# Mutating a nanobody against a SUI1 domain-containing protein

The target was a SUI1 domain-containing protein from Stramenopiles.

Target sequence: MAVNDIQNLVSYDAFADAEDVSTSSGDKVHVRVQQRNGRKCLTTVQGLASDLDLRRILKAFKQNFSCNGAIRKHKKMGFIIQLSGDQRLNIKRFVVEEEICVPSQIVMHGF

Starting nanobody, numbered sequentially along the chain: EVQLVESGGGLVQTGDSLRLSCAASGSDISNYDLAWFRQAPGKQRELVARVESDGTTYYADFAKVRFTISRDTAKQTVYLQMSSLRPEDTAVYYCAVIKRYIIYWGQGTQVTVSS

Backbone model:
């Protein structure tokens, strides 16, 4: 897999396509999928607690899901993790199993 | 349960150097990642430097040339050596221990750089 292609997809501003940038709850973690061009997806995770180490979490996502990813900083939405592919179920399983989130915190979008 | 106490902050002039220290107690930090963060008034807390348990270091772009993170496992202490300080470095600096995916913070030490 070409790293440059994944980096270009990860650098795409998925936040321009977000449905509601004013999140419904401050304690909710939003997992969204966005179709990029009909065959490729981008998954984002928004709202992870400020006491979580997003670099370590991103590293774990990339290793465990065999995907690429990056952390993006947005002035209004804070830090968001972006991953290549549709990682919604993988993210939900991982963050619950690792006690990063409780299941009630997670809001899945695009299913 | 880890407890973190920062020291070494203060008022300095542009161009000065300053060494921050962070003493850890209550837990052996040899196997955890350690970091320094900072928070200026009205801004979000941001990473300055990080040292992983395997010795690998990461620096924010503003810190790469001017700041050095290190640890002394025997003293259970993490350091931030800051040089060529600028007024934009004015902030509360926080020591951090990262256990699994959770960041544990110290109380912070104020660094003020006058022009």
């Amino acid at each position: 897999m070409a790293v440059n292609d994944i980096q270009n997809l990860v650098s795409y501003d998925a936040f321009a396509d977000a449905e509601d940038v004013s999140t419904s709850s401050g304690d909710k973690v939003h997992v969204r999928v966005q179709q990029r061009n009909g065959r490729k997806c981008l998954t984002t995770v928004q709202g992870l607690a400020s006491d979580l180490d997003l670099r370590r979490i991103l590293k774990a996502f990339k290793q465990n899901f065999s995907c690429n990813g990056a952390i993006r900083k947005h002035k209004k939405m804070g830090f968001i993790i972006q991953l290549s592919g549709d990682q919604r179920l993988n993210i939900k399983r991982f963050v619950v199993e690792e006690e990063i989130c409780v299941p009630s915190q997670i809001v899945m979008h695009g299913f | 349960e880890v407890q973190l106490v920062e020291s070494g902050g203060g008022l300095v002039q542009t161009g000065d150097s300053l060494r921050l220290s962070c003493a850890a107690s209550g837990s052996d930090i040899s196997n955890y990642d350690l970091a320094w963060f900072r928070q200026a008034p009205g801004k979000q807390r941001e990473l300055v430097a990080r040292v992983e348990s395997d010795g690998t270091t990461y620096y924010a772009d503003f810190a790469k040339v001017r700041f050095t993170i290190s640890r002394d496992t025997a003293k259970q202490t993490v350091y931030l050596q800051m040089s060529s300080l600028r007024p934009e470095d004015t902030a509360v600096y926080y020591c951090a221990v990262i256990k699994r995916y959770i960041i544990y913070w110290g109380q912070g030490t104020q660094v003020t750089v006058s022009s």

Every structure and outcome here reflects what a model predicted, and none was measured in a laboratory.

## R100L + Y101G

In the nanobody's CDR3, R100 formed a salt bridge with target E98. Y101 paired its backbone with target D53 and rested against target R56, I57, A60, F94, E98 and I100.

Predicted affinity decreased, and the starting sequence remained the working design. The mutant could not be placed reliably, but glycine probably left the largely hydrophobic pocket around the tyrosine empty.

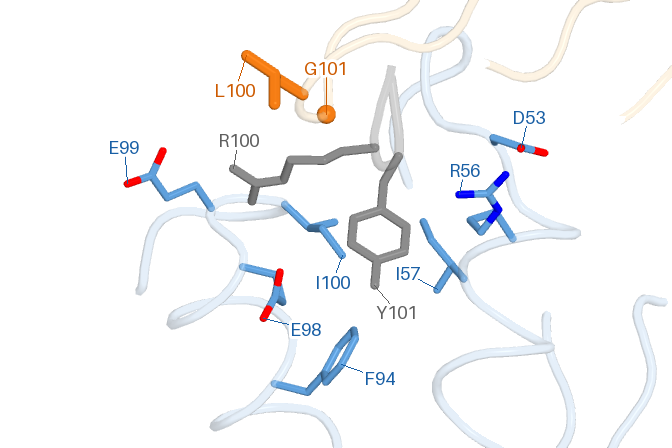
Y101G and R100L overlaid on the earlier pose near target R56, F94 and E98, with old side chains gray, new ones orange and target residues blue. The close-ups each come from a single predicted structure, whose polar contacts are dashed; the text follows the consensus of the predictions, so the two can differ.

## Y58E + Y101W

Y58 in CDR2 lay against target R55, while Y101 occupied the pocket.

The pair was predicted to be beneficial and became the working design. E58 formed a salt bridge with R55, and W101 kept the tyrosine's contacts while adding a hydrogen bond to target E98. The pose shifted, bringing nanobody Q44 to target K73 and nanobody I102 to target D51. Either the charge pairing or the larger ring could have helped.

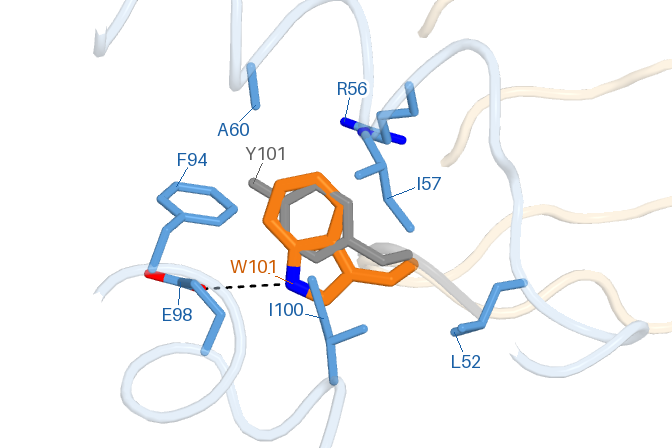
Y101W among target R56, I57, A60, F94, E98 and I100.

## E52D + W101F

E52 in CDR2 made a salt bridge with target K59, and W101 filled the pocket and hydrogen-bonded to target E98.

This design came out behind in the prediction and was dropped. Its pose was uncertain. Phenylalanine is smaller and cannot donate the side-chain hydrogen bond, which may have mattered, although the two mutations were not separated.

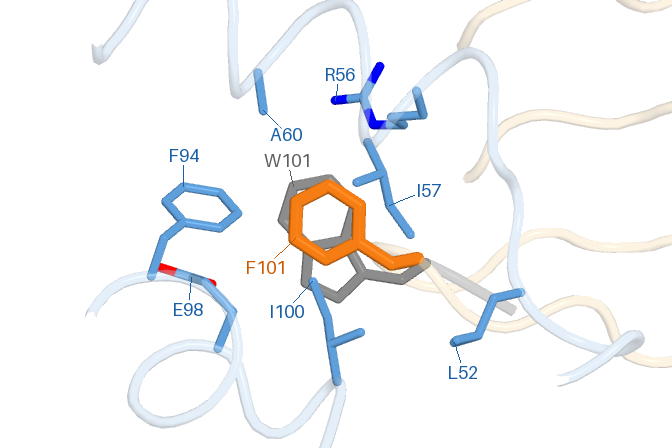
W101F beside target I57, F94, E98 and I100.

## R50N + E52K

R50 in CDR2 paired with target D53 while sitting near the like-charged target R56. E52 paired with target K59.

Computed binding went down sharply, so neither mutation was kept. No dependable pose emerged. Plausibly, asparagine gave up a useful salt bridge while lysine brought positive charge toward an already basic helix.

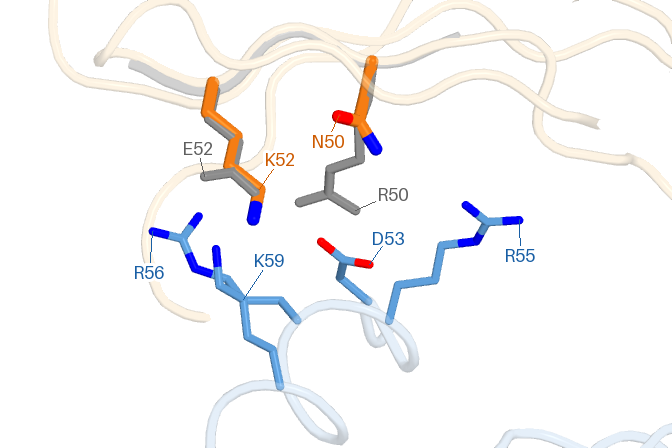
R50N and E52K overlaid on the earlier pose near target D53, R55, R56 and K59.

## R100G + I103P

R100 bridged to target E98. Further along CDR3, I103 paired its backbone with target D51 and touched target L52 and D53.

The design was predicted to bind much worse and was discarded. Its binding mode was unresolved. Proline is a likely suspect, because it lacks the amide hydrogen used in backbone pairing and restricts the chain's shape.

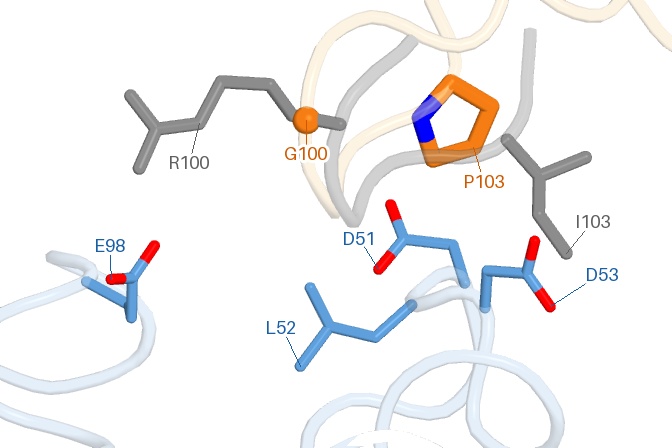
I103P and R100G near target D51, L52, D53 and E98.

## W101L

The nanobody's W101 contacted target R56, I57, A60, F94, E98 and I100.

Predicted affinity decreased steeply, and tryptophan stayed. The model found no convincing placement for the mutant. This single mutation suggested that hydrophobicity alone was insufficient and that the pocket favored a broad aromatic ring.

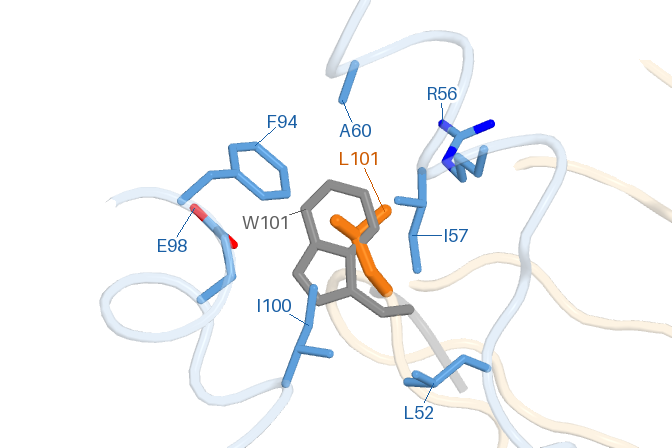
W101L among target R56, I57, A60, F94 and I100.

## I102R

I102 in CDR3 rested against the acidic target residue D51.

Computed binding went up, and R102 entered the working design. The pose shifted, with arginine forming a salt bridge to D51 and leaning on target L52. It probably suited this spot by offering both a complementary charge and a long stem for packing.

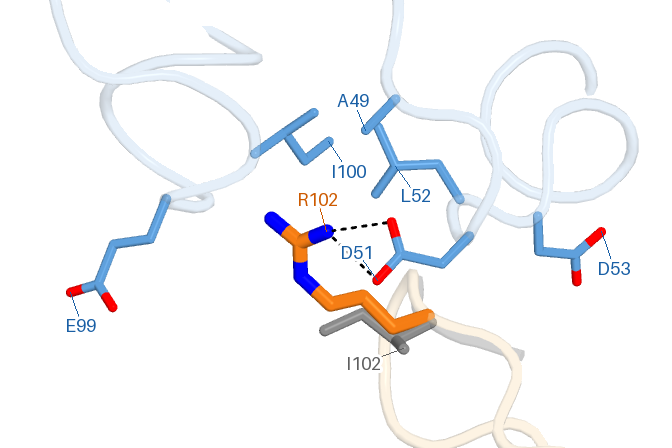
I102R near target D51, L52, E99 and I100.

## E52D

In the shifted pose, nanobody E52 no longer had a consistent partner on the target.

Shortening it was predicted to be neutral, so the working design kept glutamate. D52 found no lasting contact either, which fit the lack of effect.

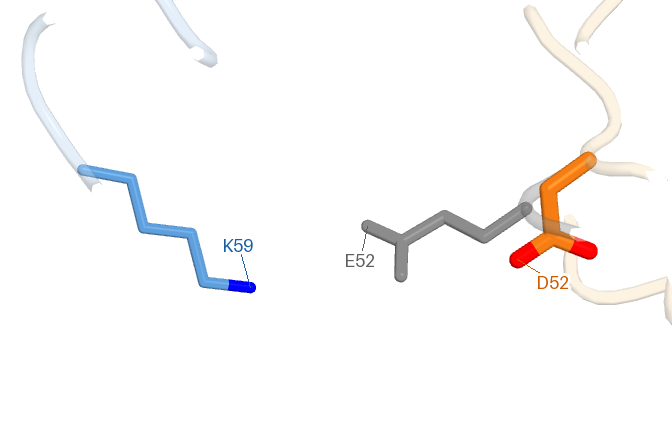
E52D with target K59.

## D33Y + E58D

D33 in CDR1 and E58 in CDR2 formed salt bridges with target R56 and R55, respectively.

The mutant came out behind in the prediction and was set aside. Y33 packed against R56 without supplying a charge, and the shorter D58 lost its hold on R55. Both salt bridges were gone, a likely cost that could not be divided between the mutations.

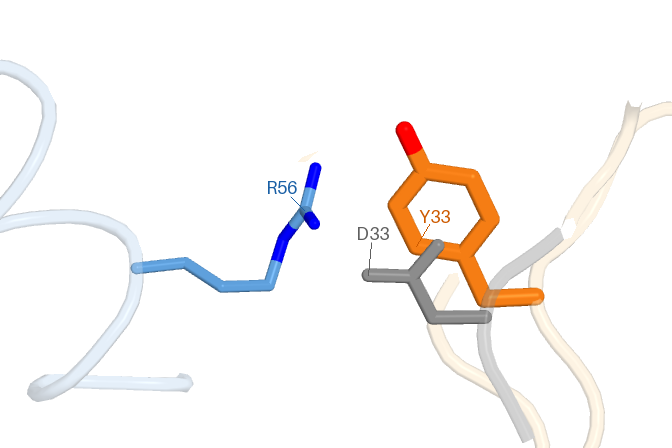
D33Y beside target R56.

## D33Q + W101E

D33 paired with target R56, and W101 sat in the pocket beside it.

These mutations were predicted to be strongly deleterious and were not retained. The pose was too uncertain to interpret. Glutamine removed a complementary charge, while glutamate was presumably a poor match for a nonpolar pocket bordered by target E98.

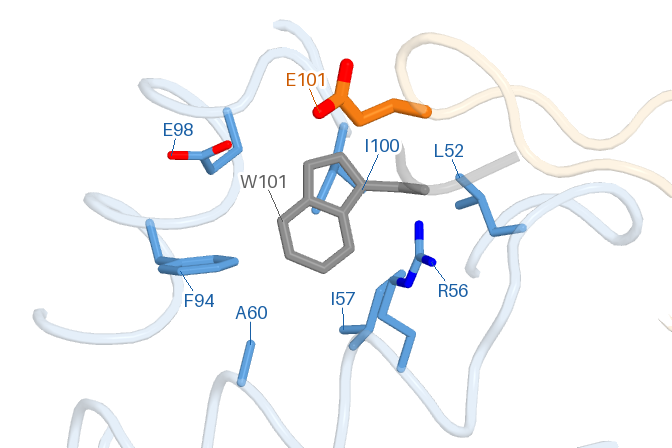
W101E overlaid on the earlier pose among target R56, I57, F94, E98 and I100.

## E52D + R100G

Nanobody E52 still lacked a stable contact. R100 bound target E98 through a salt bridge and a hydrogen bond, and its backbone hydrogen-bonded to target R56.

Predicted affinity increased, and both mutations were carried forward. D52 now bridged to target R55, while G100 gave up E98 but kept the bond to R56. Since E52D alone had been neutral in the same working design, glycine appeared necessary for the gain, perhaps by letting the loop settle differently. This also made proline the likelier problem in R100G + I103P.

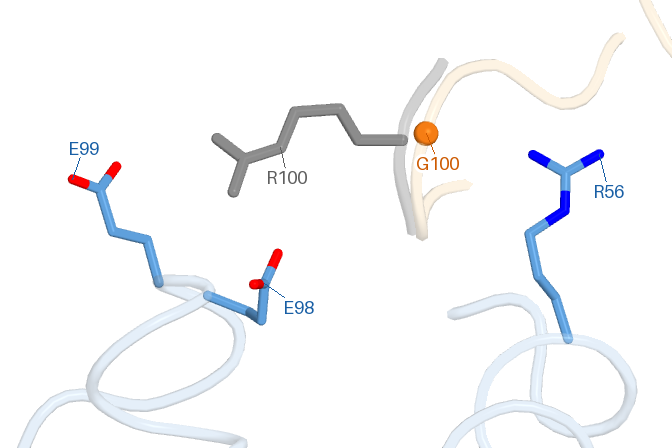
R100G near target R56, E98 and E99.

## S53T + I103F

Nanobody S53 in CDR2 had no persistent target contact. I103 paired its backbone with target D51 and packed along target D51, L52 and D53.

This design was predicted to bind much better and became the working design. T53 made no steady contact, while F103 preserved the backbone pairing and lay against L52 and D53. Nanobody I98 gained contact with target R56, and nanobody R102 and W105 packed against D51. The ring may have seated CDR3 more snugly, though a contribution from threonine could not be excluded.

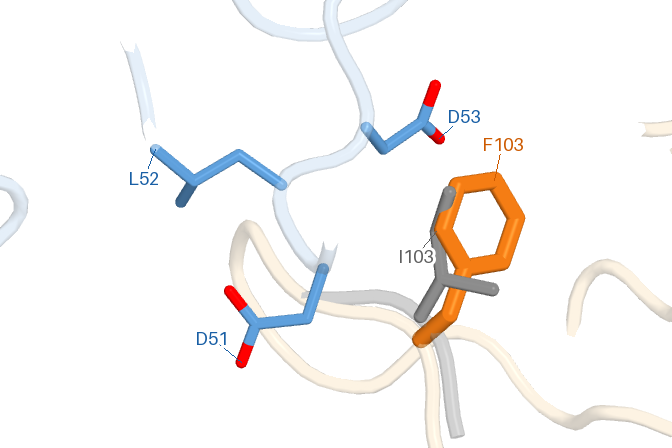
I103F against target D51, L52 and D53.

## D33N

The nanobody's D33 still held its salt bridge to target R56.

Computed binding went down markedly, so aspartate was retained. N33 had no stable partner, and nanobody I98 also lost contact with R56. Asparagine is nearly the same size as aspartate, which pointed to negative charge as the important feature.

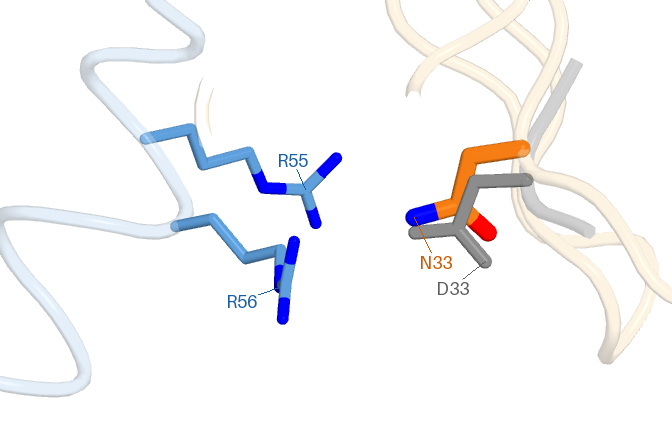
D33N near target R55 and R56.

## S30A + N31K

Neither S30 nor N31 in CDR1 touched the target consistently.

Predicted affinity was essentially unchanged, and the working design stayed as it was. A30 and K31 also remained out of contact, so even the added charge apparently had little to act on.

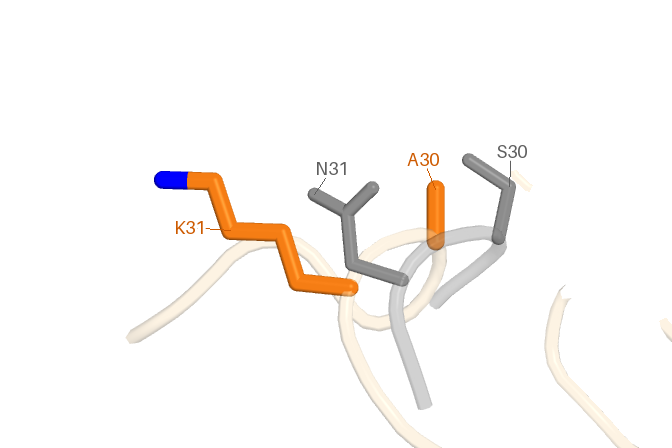
S30A and N31K, with no target residue close enough to be drawn.

## W101F + F103I

W101 filled the pocket and hydrogen-bonded to target E98, while F103 lay on target L52 and D53.

The design was predicted to bind worse and was not adopted. Both backbone pairings survived, and F101 touched the same pocket residues, but the hydrogen bond to E98 disappeared. Nanobody R102 exchanged packing on target D51 for a hydrogen bond to the backbone of target E99. The lost bond to E98 and the smaller side chains may each have contributed.

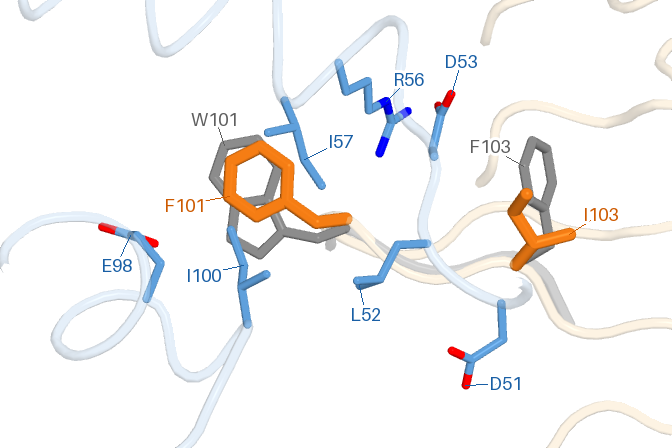
W101F and F103I near target D51, L52, D53, I57 and E98.

## I98T + F103I

Nanobody I98 in CDR3 packed against target R56, and F103 against target L52 and D53.

This pair came out far behind in the prediction and was dropped. T98 gained a hydrogen bond to D53, but nanobody R50 lost its salt bridge to that residue, and R102 lost a hydrogen bond to the backbone of target I100. I103 kept the phenylalanine's partners. Threonine may have competed with R50 for D53, although its effect was not isolated.

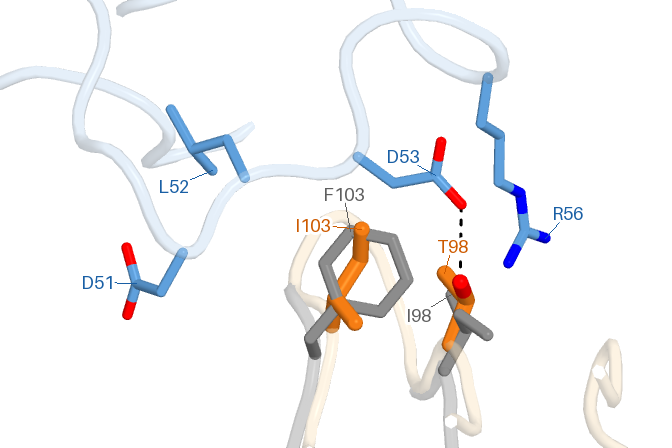
F103I and I98T near target D51, L52, D53 and R56.

## R102S + F103L

R102 bridged to target D51, packed on D51 and L52, and hydrogen-bonded to the backbone of target I100. F103 covered target L52 and D53.

Predicted affinity decreased substantially, and both original residues stayed. S102 only grazed the target. L103 maintained backbone pairing, but nanobody W105 lost contact with D51. Losing arginine's charge and reach probably mattered, possibly compounded by removal of the ring.

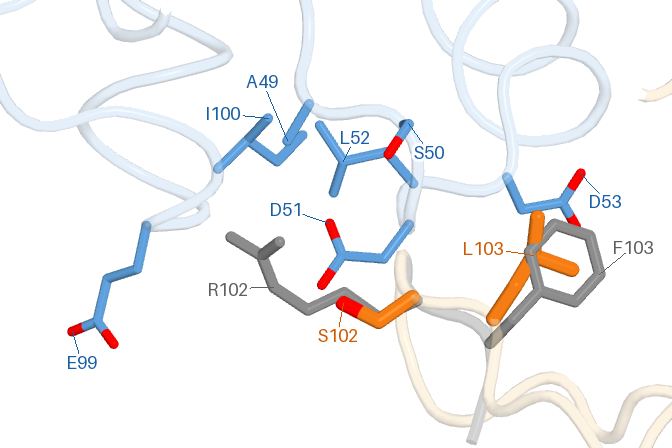
F103L and R102S near target D51, L52, D53 and I100.

## G100W + F103H

G100 hydrogen-bonded through its backbone to target R56, while F103 rested on target L52 and D53.

The combination was predicted to be highly deleterious and was discarded. W100 kept the backbone bond but gained nothing for its bulk. H103 added a hydrogen bond to the backbone of target D51 yet lost contact with L52. Reduced loop flexibility or poorer nonpolar packing could explain the decline.

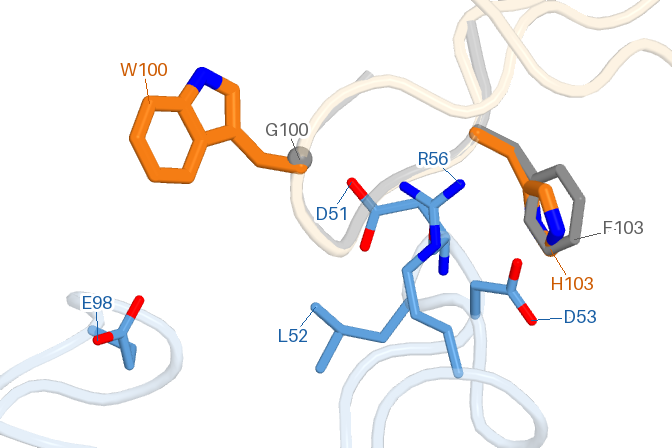
F103H and G100W near target D51, L52, D53, R56 and E98.

## W101Q + R102E

W101 occupied the hydrophobic pocket, and R102 paired with target D51.

Computed binding went down heavily, leaving the working design unchanged. The mutant had no trustworthy pose. Glutamine probably filled the pocket poorly, while glutamate would have faced repulsion from D51.

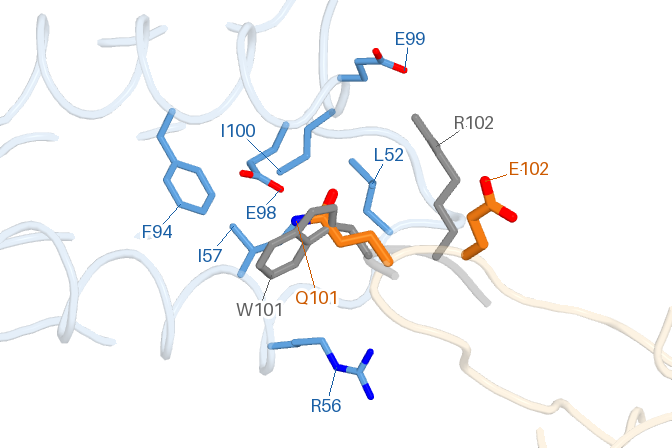
W101Q and R102E overlaid on the earlier pose near target L52, F94, E98, E99 and I100.

## The final design and what the predictions favored

The best design overall carried E52D + S53T + Y58E + R100G + Y101W + I102R + I103F. It had a confidently modelled interface and was predicted to bind far better than the starting nanobody.

Final sequence: EVQLVESGGGLVQTGDSLRLSCAASGSDISNYDLAWFRQAPGKQRELVARVDTDGTTEYADFAKVRFTISRDTAKQTVYLQMSSLRPEDTAVYYCAVIKGWRFYWGQGTQVTVSS

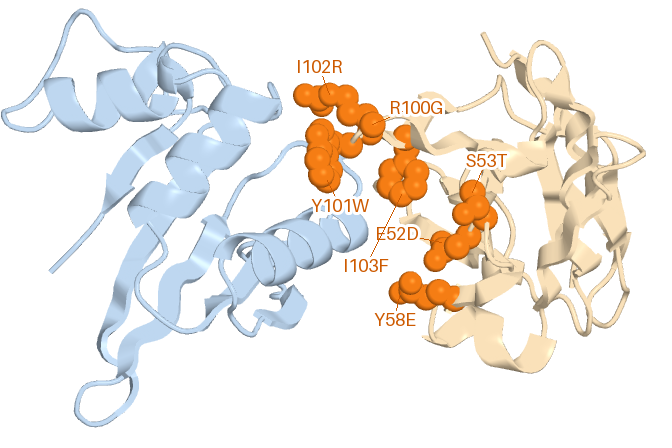
The final complex, with the target pale blue, the nanobody pale orange and side chains that differ from the start shown as orange spheres.

The predictions favored a CDR3 that paired its backbone with target D51 and D53 and presented large side chains. Tryptophan at nanobody position 101 suited the pocket formed by target R56, I57, A60, F94, E98 and I100. Arginine at 102 complemented target D51, and the leading designs placed phenylalanine at 103 over target L52 and D53. They also had glycine at 100 and nonpolar isoleucine at 98.

Around this core, the predictions favored matched charges: nanobody D33 against target R56, nanobody D52 and E58 against target R55, and nanobody R50 against target D53. The evidence was clearest for D33, which was mutated on its own.

The changes to avoid, according to the predictions, were a smaller or charged residue at nanobody position 101 and loss of the negative charge at 33. Proline at 103, serine or glutamate at 102, and loss of R50 also appeared unfavorable, though each was seen only alongside another mutation.